Target, a predicted nucleotidyltransferase from Aeropyrum camini: MRDLMHSRGDLEKTVLRIIRQIVLEEAVKLGVEIDEIVLFGSRARGEAREDSDYDILVVVKGNVGRVERRILSTRIASRAARELLIPVDVIVTTVERWRKYSKTVGTVEEAAAGEGGSLVGNRPGDSGTLK

Starting antibody Fv: VH: QVQLQQSGAELARPGASVKLSCKASGYTFTYYSISWVKQRTGQGLEWIGENDLARDSTYHNEKFRGKATLTADKSSSTAYVQLSSLTSEDSAVYFCARTGSFSPLAYWGQGTLVTVSA VL: DVLMTQTPLSLPVSLGDQASISCRSSQSLPPHLSRFGREWYLQKPGQSPKLLIYKLSDRASGVPDRFSGSGSGTDFTLKISRVEAEDLGVYYCFQGFYTPHTFGGGTKLEIK

Backbone model:
Amino acid sequence: MRDLMHSRGDLEKTVLRIIRQIVLEEAVKLGVEIDEIVLFGSRARGEAREDSDYDILVVVKGNVGRVERRILSTRIASRAARELLIPVDVIVTTVERWRKYSKTVGTVEEAAAGEGGSLVGNRPGDSGTLK
Amino acid sequence: QVQLQQSGAELARPGASVKLSCKASGYTFTYYSISWVKQRTGQGLEWIGENDLARDSTYHNEKFRGKATLTADKSSSTAYVQLSSLTSEDSAVYFCARTGSFSPLAYWGQGTLVTVSA
Amino acid sequence: DVLMTQTPLSLPVSLGDQASISCRSSQSLPPHLSRFGREWYLQKPGQSPKLLIYKLSDRASGVPDRFSGSGSGTDFTLKISRVEAEDLGVYYCFQGFYTPHTFGGGTKLEIK
């Protein structure tokens, strides 16, 4: 998506807000804390059609095992399919993997880091003036 | 139990500024946006804007650009709206509201009355 | 900006009547998203607005089933099958999809 294209911005922004809220709510239900939610793929590159998938990388804090990450991704994708009727592809990773692989060619983490846009803030050290 | 507790009524003179607060509890403050809504006496509702705390960004209705400034203090779970260069047209009740899953205005504060008089 | 045209402005009723309130938006949504951002709020005298209906037809928690929402395209409707005293107040339709979000002008539901 080109940064100067405004005509699709409001619709896509609302869809992304809904996806973000689904991620956050499903994470709360599973006791998992979210570090980052990243849009990547064709939507992040500005190459998407209206019916294109939303590719979402969810970065979780703490020692969340593979099974728990899969449960979370499945719950998010299933709920998004019911609510939005648009395919949402969800991959859940950890902060450790995000840090390790964001510069490693061929990983989802690298693709998301290189082209992605965050749906949540990840700003260590925020203070009392704007949080 | 989501709660939004707003600050008390304000009496101000034209040209002054006021800062209204909305203290949130019962949920993870940074996971949800806080919107602000204006209602003049006997009139309808206007959406002022939103502080998207998850992204640390704010969005305004262009009508209120320069009039309303949205901020927050994460450590106290408090959202603010500052109204500047007050006129009688700013006399209203101001509500804060938190998003729900599919509604930007799912939970409301009790409102703060602002009266601007000479 | 999306204009929300709400009718009627005042709706006098007797207790037990059916009530119907209409709202028209100046813009539509793609069909697969047509339910989103279509909401109804009730503001009772001296109170904050309260969410009644979201996603066109979904009732918020604690809202009685005598409230129903429906619509298609740019038109949507709130119906109350049997008005009770607790239903009196001002009803607002709302679009929460496009920025800025916008309200209808309100409908005062009051006793004849």
């Amino acid at each position: 998506m080109r940064d100067l294209m405004h005509s699709r911005g409001d619709l896509e922004k609302t869809v992304l807000r809904i996806i973000r809220q689904i991620v956050l709510e499903e994470a709360v239900k599973l006791g998992v804390e979210i570090d980052e939610i990243v849009l990547f793929g064709s939507r992040a590159r500005g190459e998407a059609r209206e019916d294109s998938d939303y590719d979402i990388l969810v970065v979780v804090k703490g020692n969340v095992g593979r099974v728990e990450r899969r449960i979370l991704s499945t719950r998010i994708a299933s709920r998004a399919a019911r609510e939005l009727l648009i395919p949402v592809d969800v991959i859940v990773t950890t902060v450790e993997r995000w840090r390790k692989y964001s510069k490693t060619v061929g990983t989802v983490e690298e693709a998301a880091a290189g082209e992605g846009g965050s749906l949540v803030g990840n700003r260590p050290g925020d203070s009392g003036t704007l949080k | 139990q989501v709660q939004l507790q707003q600050s008390g009524a304000e009496l101000a003179r034209p040209g002054a500024s006021v800062k209204l607060s909305c203290k949130a509890s019962g949920y993870t403050f940074t996971y949800y946006s806080i919107s602000w809504v204006k209602q003049r006496t006997g009139q309808g509702l206007e959406w002022i804007g939103e502080n998207d705390l998850a992204r640390d960004s704010t969005y305004h209705n262009e009508k209120f650009r320069g009039k309303a400034t949205l901020t927050a203090d994460k450590s106290s779970s408090t959202a603010y709206v500052q109204l500047s260069s007050l006129t009688s047209e700013d006399s209203a009740v101001y509500f804060c509201a938190r998003t729900g899953s599919f509604s930007p205005l799912a939970y409301w504060g009790q409102g703060t009355l602002v009266t601007v008089s000479a | 900006d999306v204009l929300m045209t709400q009718t009627p402005l005042s709706l006098p009723v007797s207790l037990g009547d059916q009530a119907s309130i209409s709202c028209r938006s100046s813009q539509s949504l793609p069909p697969h998203l047509s339910r989103f951002g279509r909401e109804w709020y009730l503001q009772k005298p001296g109170q904050s607005p309260k969410l009644l209906i979201y996603k066109l037809s979904d009732r918020a928690s604690g809202v009685p089933d005598r409230f129903s929402g429906s619509g298609s395209g740019t038109d949507f409707t709130l119906k109350i099958s049997r008005v009770e005293a607790e239903d009196l107040g001002v009803y607002y339709c709302f679009q929460g999809f496009y920025t800025p979000h916008t309200f209808g002008g309100g409908t005062k539901l009051e006793i004849k």

The site is mostly helical, offering hydrophobic Leu11, Ile18 and Leu24 among charged Arg17, Arg20, Glu25, Arg79 and Glu83, with a loop at Ser118 to Gly121. Binder residues are marked heavy or light, and unmarked residues are the target's. Numbering is sequential along each chain. All structures and outcomes here are computed, and none is measured.

Is heavy Y32H + F102K predicted to be affinity-enhancing, affinity-reducing or affinity-neutral? Heavy Tyr32 rests against Gln21, and heavy Phe102 against Ile18 and Glu83.

Result: Strongly affinity-reducing in prediction, compared with the start. Heavy His32 hydrogen-bonds to Gln21, but heavy Lys102 finds no stable partner. Lysine probably covers hydrophobic Ile18 poorly.

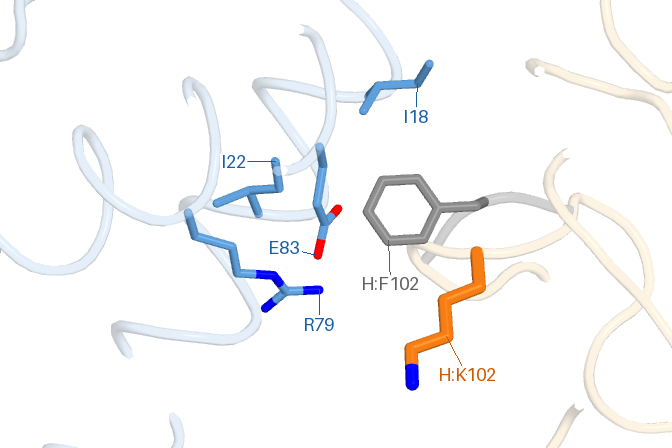
Heavy F102K near Ile18 and Glu83, with the old side chain gray, the new one orange and target residues blue. Only one of the repeated predictions is pictured each time, with dashes for its possible hydrogen bonds; only those that persist from model to model count as bonds in the text.

How does heavy Y32L + light F97T + light Y98R affect predicted affinity? Heavy Tyr32 touches Gln21, light Phe97 touches Leu11 and Thr14, and light Tyr98 touches Asp10.

Result: Predicted affinity decreases. Heavy Leu32 grazes Gln21, light Thr97 keeps only Thr14, and light Arg98 meets Leu11. The binder shifts, losing heavy Glu50's salt bridge to Arg17 and heavy Ala54's backbone bond to Gly121, which may outweigh new contacts elsewhere.

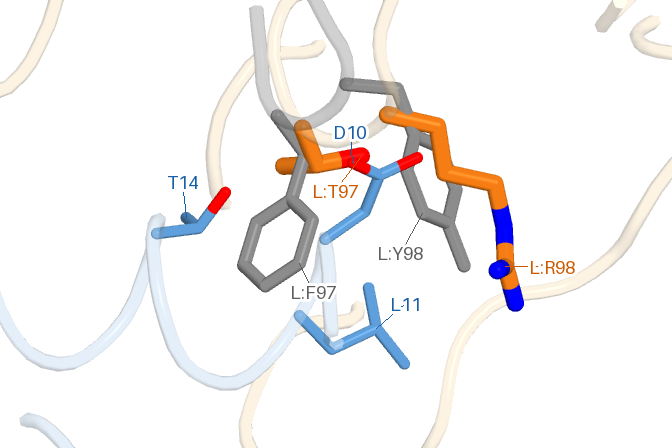
Light F97T + Y98R near Asp10, Leu11 and Thr14.

Does heavy Y32K + A54W + S101F make a weaker predicted binder? Heavy Tyr32 touches Gln21; heavy Ala54 meets Arg20, Val120 and Gly121; heavy Ser101 hydrogen-bonds to Glu25 and Arg79.

Result: Yes, far weaker in prediction. No reliable binding arrangement emerges, so the new contacts are unknown. Large rings may crowd sites that held small residues.

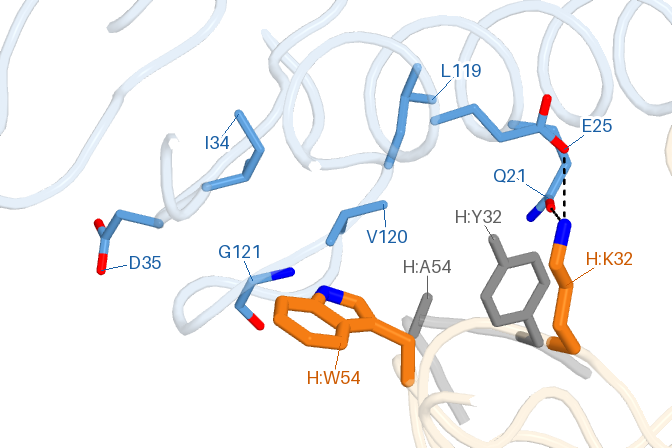
Heavy A54W + Y32K with Gln21, Glu25 and Val120.

Is modelled binding impaired by heavy Y31S + light L33Q? Heavy Tyr31 lies against Leu24 and Val28 and hydrogen-bonds to Ile34's backbone. Light Leu33 covers Leu11 and Val15.

Result: Yes, modelled binding is severely impaired. The binder cannot be placed with confidence, plausibly because two hydrophobic patches receive polar partners at once.

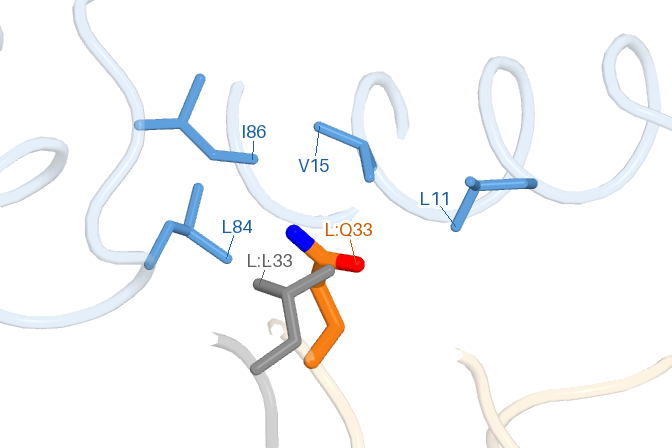
Light L33Q near Leu11 and Val15.

Does heavy R55K + light F97N + light Y98H retain, exceed or fall short of the starting design's predicted binding? Heavy Arg55 touches Leu119 and hydrogen-bonds to Ser118's backbone. The two light-chain rings cover Asp10, Leu11 and Thr14.

Result: It exceeds that predicted binding and becomes the best design so far. Heavy Lys55 keeps the arginine's contacts, adding Val120 and a salt bridge to Asp3, while heavy Tyr32 gains a hydrogen bond to Glu25. Light Asn97 and His98 make only glancing contact, so the heavy chain probably supplies the gain.

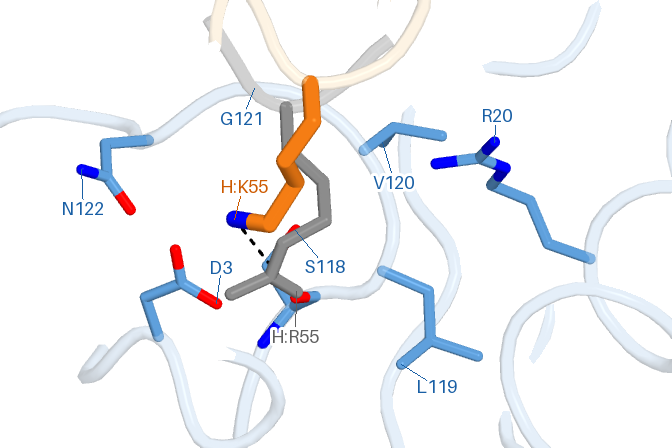
Heavy R55K with Asp3, Ser118, Leu119 and Val120.

Is heavy Y31F + heavy E50L + light T99V expected to enhance affinity, reduce it or leave it alone? Heavy Tyr31 contacts Gln21, Leu24 and Val28, heavy Glu50 pairs with Arg17, and light Thr99 has no regular partner.

Result: Expected affinity is greatly reduced, and no dependable pose emerges. Removing a negative charge beside Arg17 is a likely cause, though it is not tested alone.

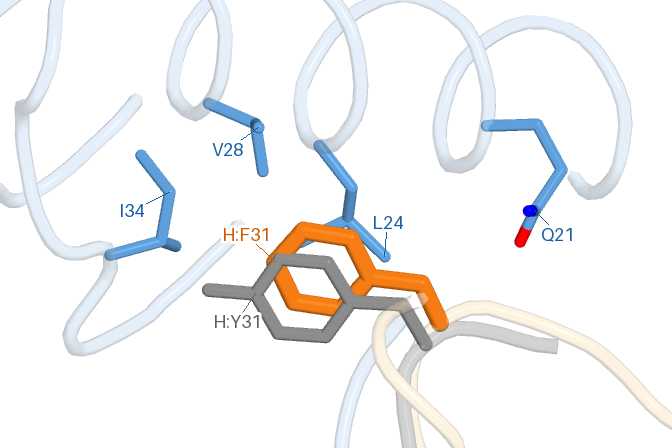
Heavy Y31F laid onto the earlier design's pose, near Leu24 and Val28.

What does heavy Y31F + light T99F do to predicted affinity? Again, heavy Tyr31 meets Gln21, Leu24 and Val28, while light Thr99 lacks a lasting contact.

Result: Predicted affinity falls. Heavy Phe31 touches Leu24, Ile34 and Val120, and light Phe99 reaches Asp10 and Lys13. Heavy position 31 loses Gln21 and Val28, and heavy Tyr32 loses Glu25, suggesting that their loop sits less well.

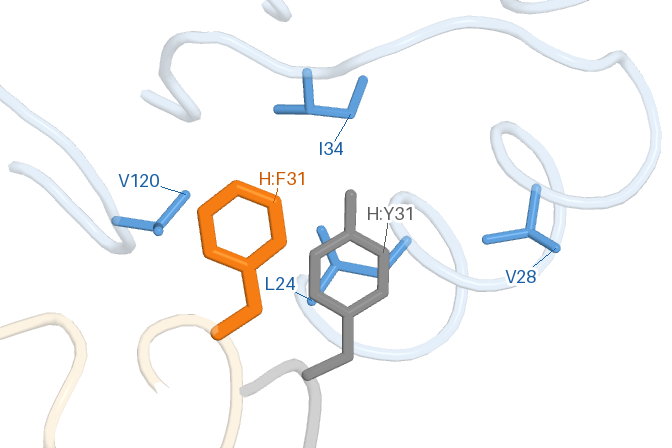
Heavy Y31F with Leu24, Val28, Ile34 and Val120.

Does heavy S101T + light N97F weaken predicted binding? Heavy Ser101 hydrogen-bonds to Glu25 and Arg79, while light Asn97 only brushes Asp10 and Thr14.

Result: No, predicted binding is stronger, and both substitutions are kept. Heavy Thr101 preserves the hydrogen bonds and also presses against Glu25. The restored light Phe97 regains Leu11 and Thr14. Added packing at either position could explain the gain.

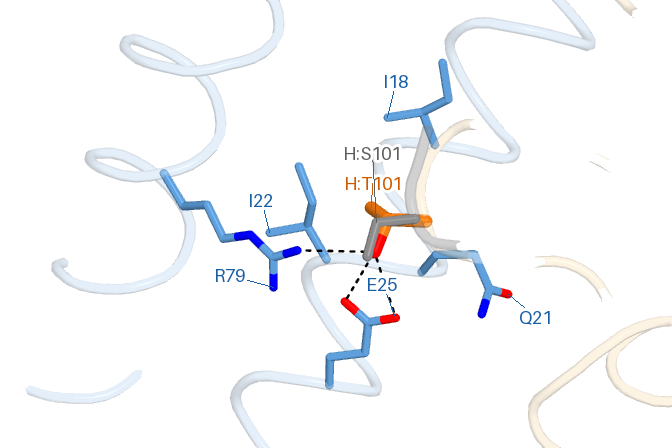
Heavy S101T near Glu25 and Arg79.

Is computed binding impaired by heavy Y59H + light P30N? Heavy Tyr59 has no consistent target contact, and light Pro30 leans on Leu11.

Result: No, computed binding is roughly preserved, but the substitutions are not kept. Heavy His59 stays unengaged and light Asn30 still meets Leu11, which probably explains the tolerance.

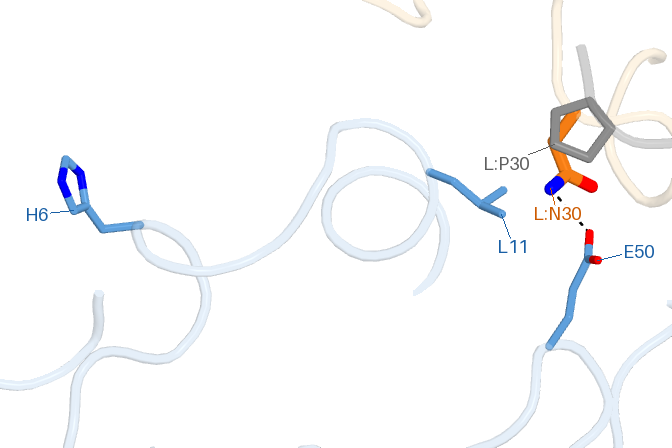
Light P30N near target His6, Leu11 and Glu50.

Does heavy Y32N + F102M match, exceed or fall short of the best design so far? Heavy Tyr32 packs against and hydrogen-bonds to Glu25, while heavy Phe102 covers Ile18 and Glu83.

Result: Its predicted binding falls short. Heavy Met102 keeps those partners and adds Ile22, but heavy Asn32 merely skims Gln21. Losing Glu25 seems the likelier cost.

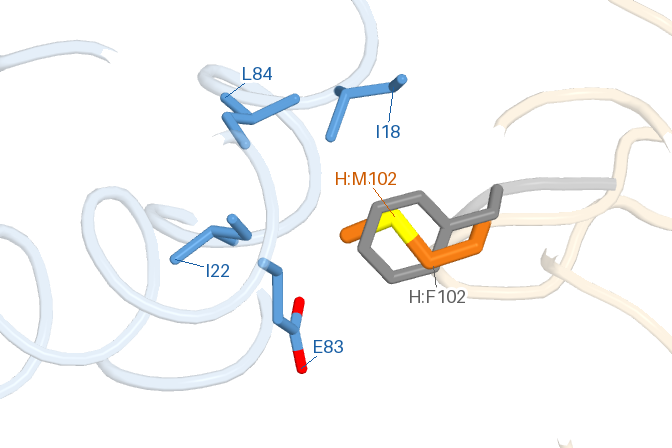
Heavy F102M near Ile18, Ile22 and Glu83.

Is heavy Y32F + light S28R modelled as affinity-enhancing, affinity-reducing or affinity-neutral? Heavy Tyr32 hydrogen-bonds to Glu25 and lies against it. Light Ser28 has no stable partner.

Result: It is modelled as affinity-reducing. Heavy Phe32 keeps the packing without the hydrogen bond, and light Arg28 remains unengaged. This points to the tyrosine hydroxyl, although the added charge could also matter.

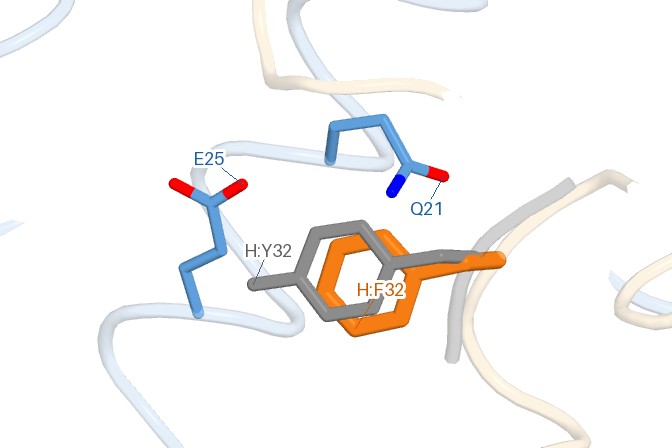
Heavy Y32F near Gln21 and Glu25.

How does predicted affinity respond to heavy T101S + light L29G + light D58N? Heavy Thr101 engages Glu25 and Arg79, and neither light residue touches the target consistently.

Result: Predicted affinity decreases. Heavy Ser101 keeps the hydrogen bonds but loses packing against Glu25. The binder shifts, and light Phe97 loses its packing too. The missing methyl group may be responsible, or glycine may loosen its light-chain loop.

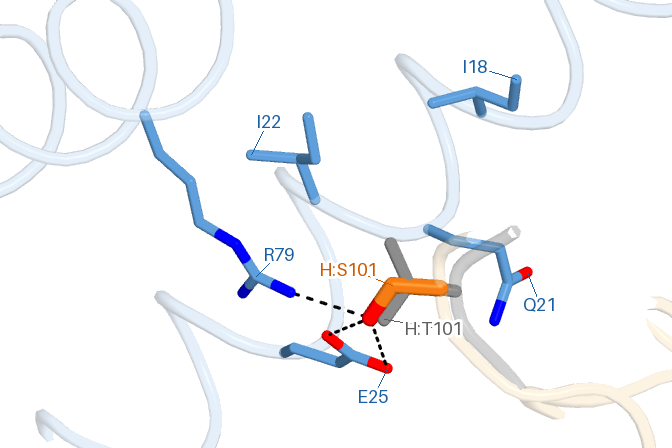
Heavy T101S near Glu25 and Arg79.

Does heavy S103L + P104Q make a weaker predicted binder? Neither heavy Ser103 nor heavy Pro104 holds a lasting target contact.

Result: No, a stronger one is predicted, and both substitutions carry forward. The pose adjusts, with heavy Leu103 nestling against Thr14, Arg17 and Ile18. That added coverage probably helps. Heavy Gln104 finds no partner, though removing proline may reshape the loop.

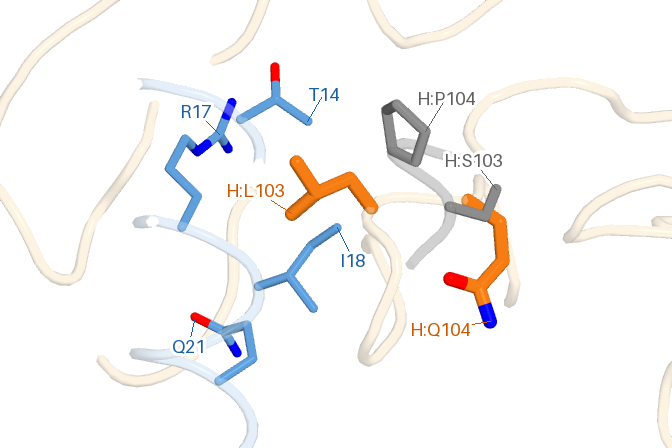
Heavy S103L + P104Q near Thr14, Arg17 and Ile18.

Is modelled binding impaired by heavy T28P + Y32L + L103F? Heavy Thr28 is unengaged, heavy Tyr32 holds Glu25, and heavy Leu103 covers Thr14, Arg17 and Ile18.

Result: Yes, modelled binding is impaired. Heavy Pro28 grazes Val28, heavy Leu32 grazes Gln21, and heavy Phe103 trades Thr14 for Gln21. The lost Glu25 bond is again a plausible cause, so heavy Phe103 cannot be judged separately.

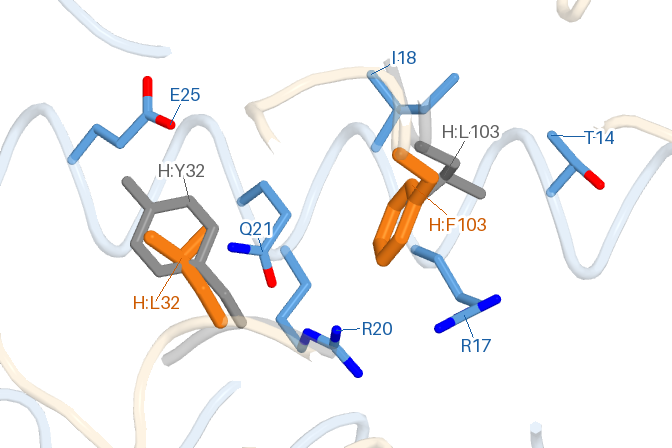
Heavy L103F + Y32L with Arg17, Ile18, Gln21 and Glu25.

Does heavy D52S + T101G + F102Y match, exceed or fall short of the best design so far? Heavy Asp52 forms salt bridges with Arg17 and Arg20, heavy Thr101 engages Glu25 and Arg79, and heavy Phe102 covers Ile18 and Glu83.

Result: It falls short in predicted binding. In a shifted pose, heavy Ser52 hydrogen-bonds to Arg20, heavy Gly101's backbone to Glu25, and heavy Tyr102 to Arg79 and Glu83. These bonds apparently do not repay the lost salt bridges and threonine contacts.

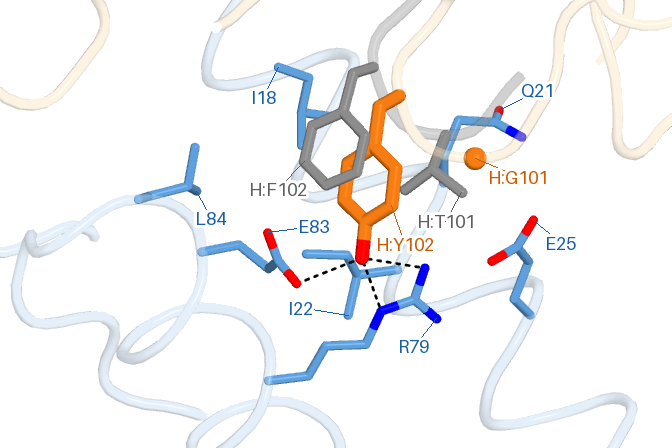
Heavy T101G + F102Y near Ile18, Glu25, Arg79 and Glu83.

The best design overall carries heavy R55K + S101T + S103L + P104Q and light Y98H, and is predicted to bind far better than the start.

Its sequence: VH: QVQLQQSGAELARPGASVKLSCKASGYTFTYYSISWVKQRTGQGLEWIGENDLAKDSTYHNEKFRGKATLTADKSSSTAYVQLSSLTSEDSAVYFCARTGTFLQLAYWGQGTLVTVSA VL: DVLMTQTPLSLPVSLGDQASISCRSSQSLPPHLSRFGREWYLQKPGQSPKLLIYKLSDRASGVPDRFSGSGSGTDFTLKISRVEAEDLGVYYCFQGFHTPHTFGGGTKLEIK

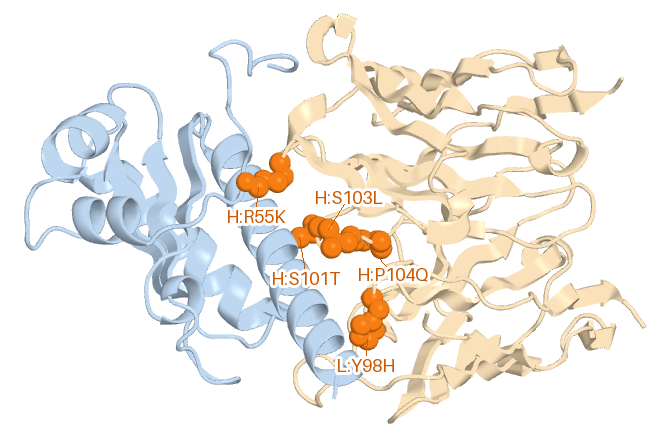
The final complex, with the target pale blue, the binder pale orange and side chains that differ from the start as orange spheres.

The predictions favor hydrophobic cover for the target's helices: heavy Tyr31 on Leu24 and Val28, heavy Phe102 and Leu103 around Ile18, and light Leu33 and Phe97 around Leu11. They also favor acidic heavy Glu50 and Asp52 facing the Arg17 and Arg20 patch, and hydroxyl-bearing heavy Tyr32 and Thr101 at Glu25. Small heavy Ala54 and flexible heavy Lys55 appear to suit the target loop.

Because substitutions come in groups, each preference is an inference. The predictions argue against replacing either heavy Tyr31 or Tyr32, removing those acids, putting large rings at heavy 54 and 101, or placing strongly polar side chains at heavy 102 and light 33.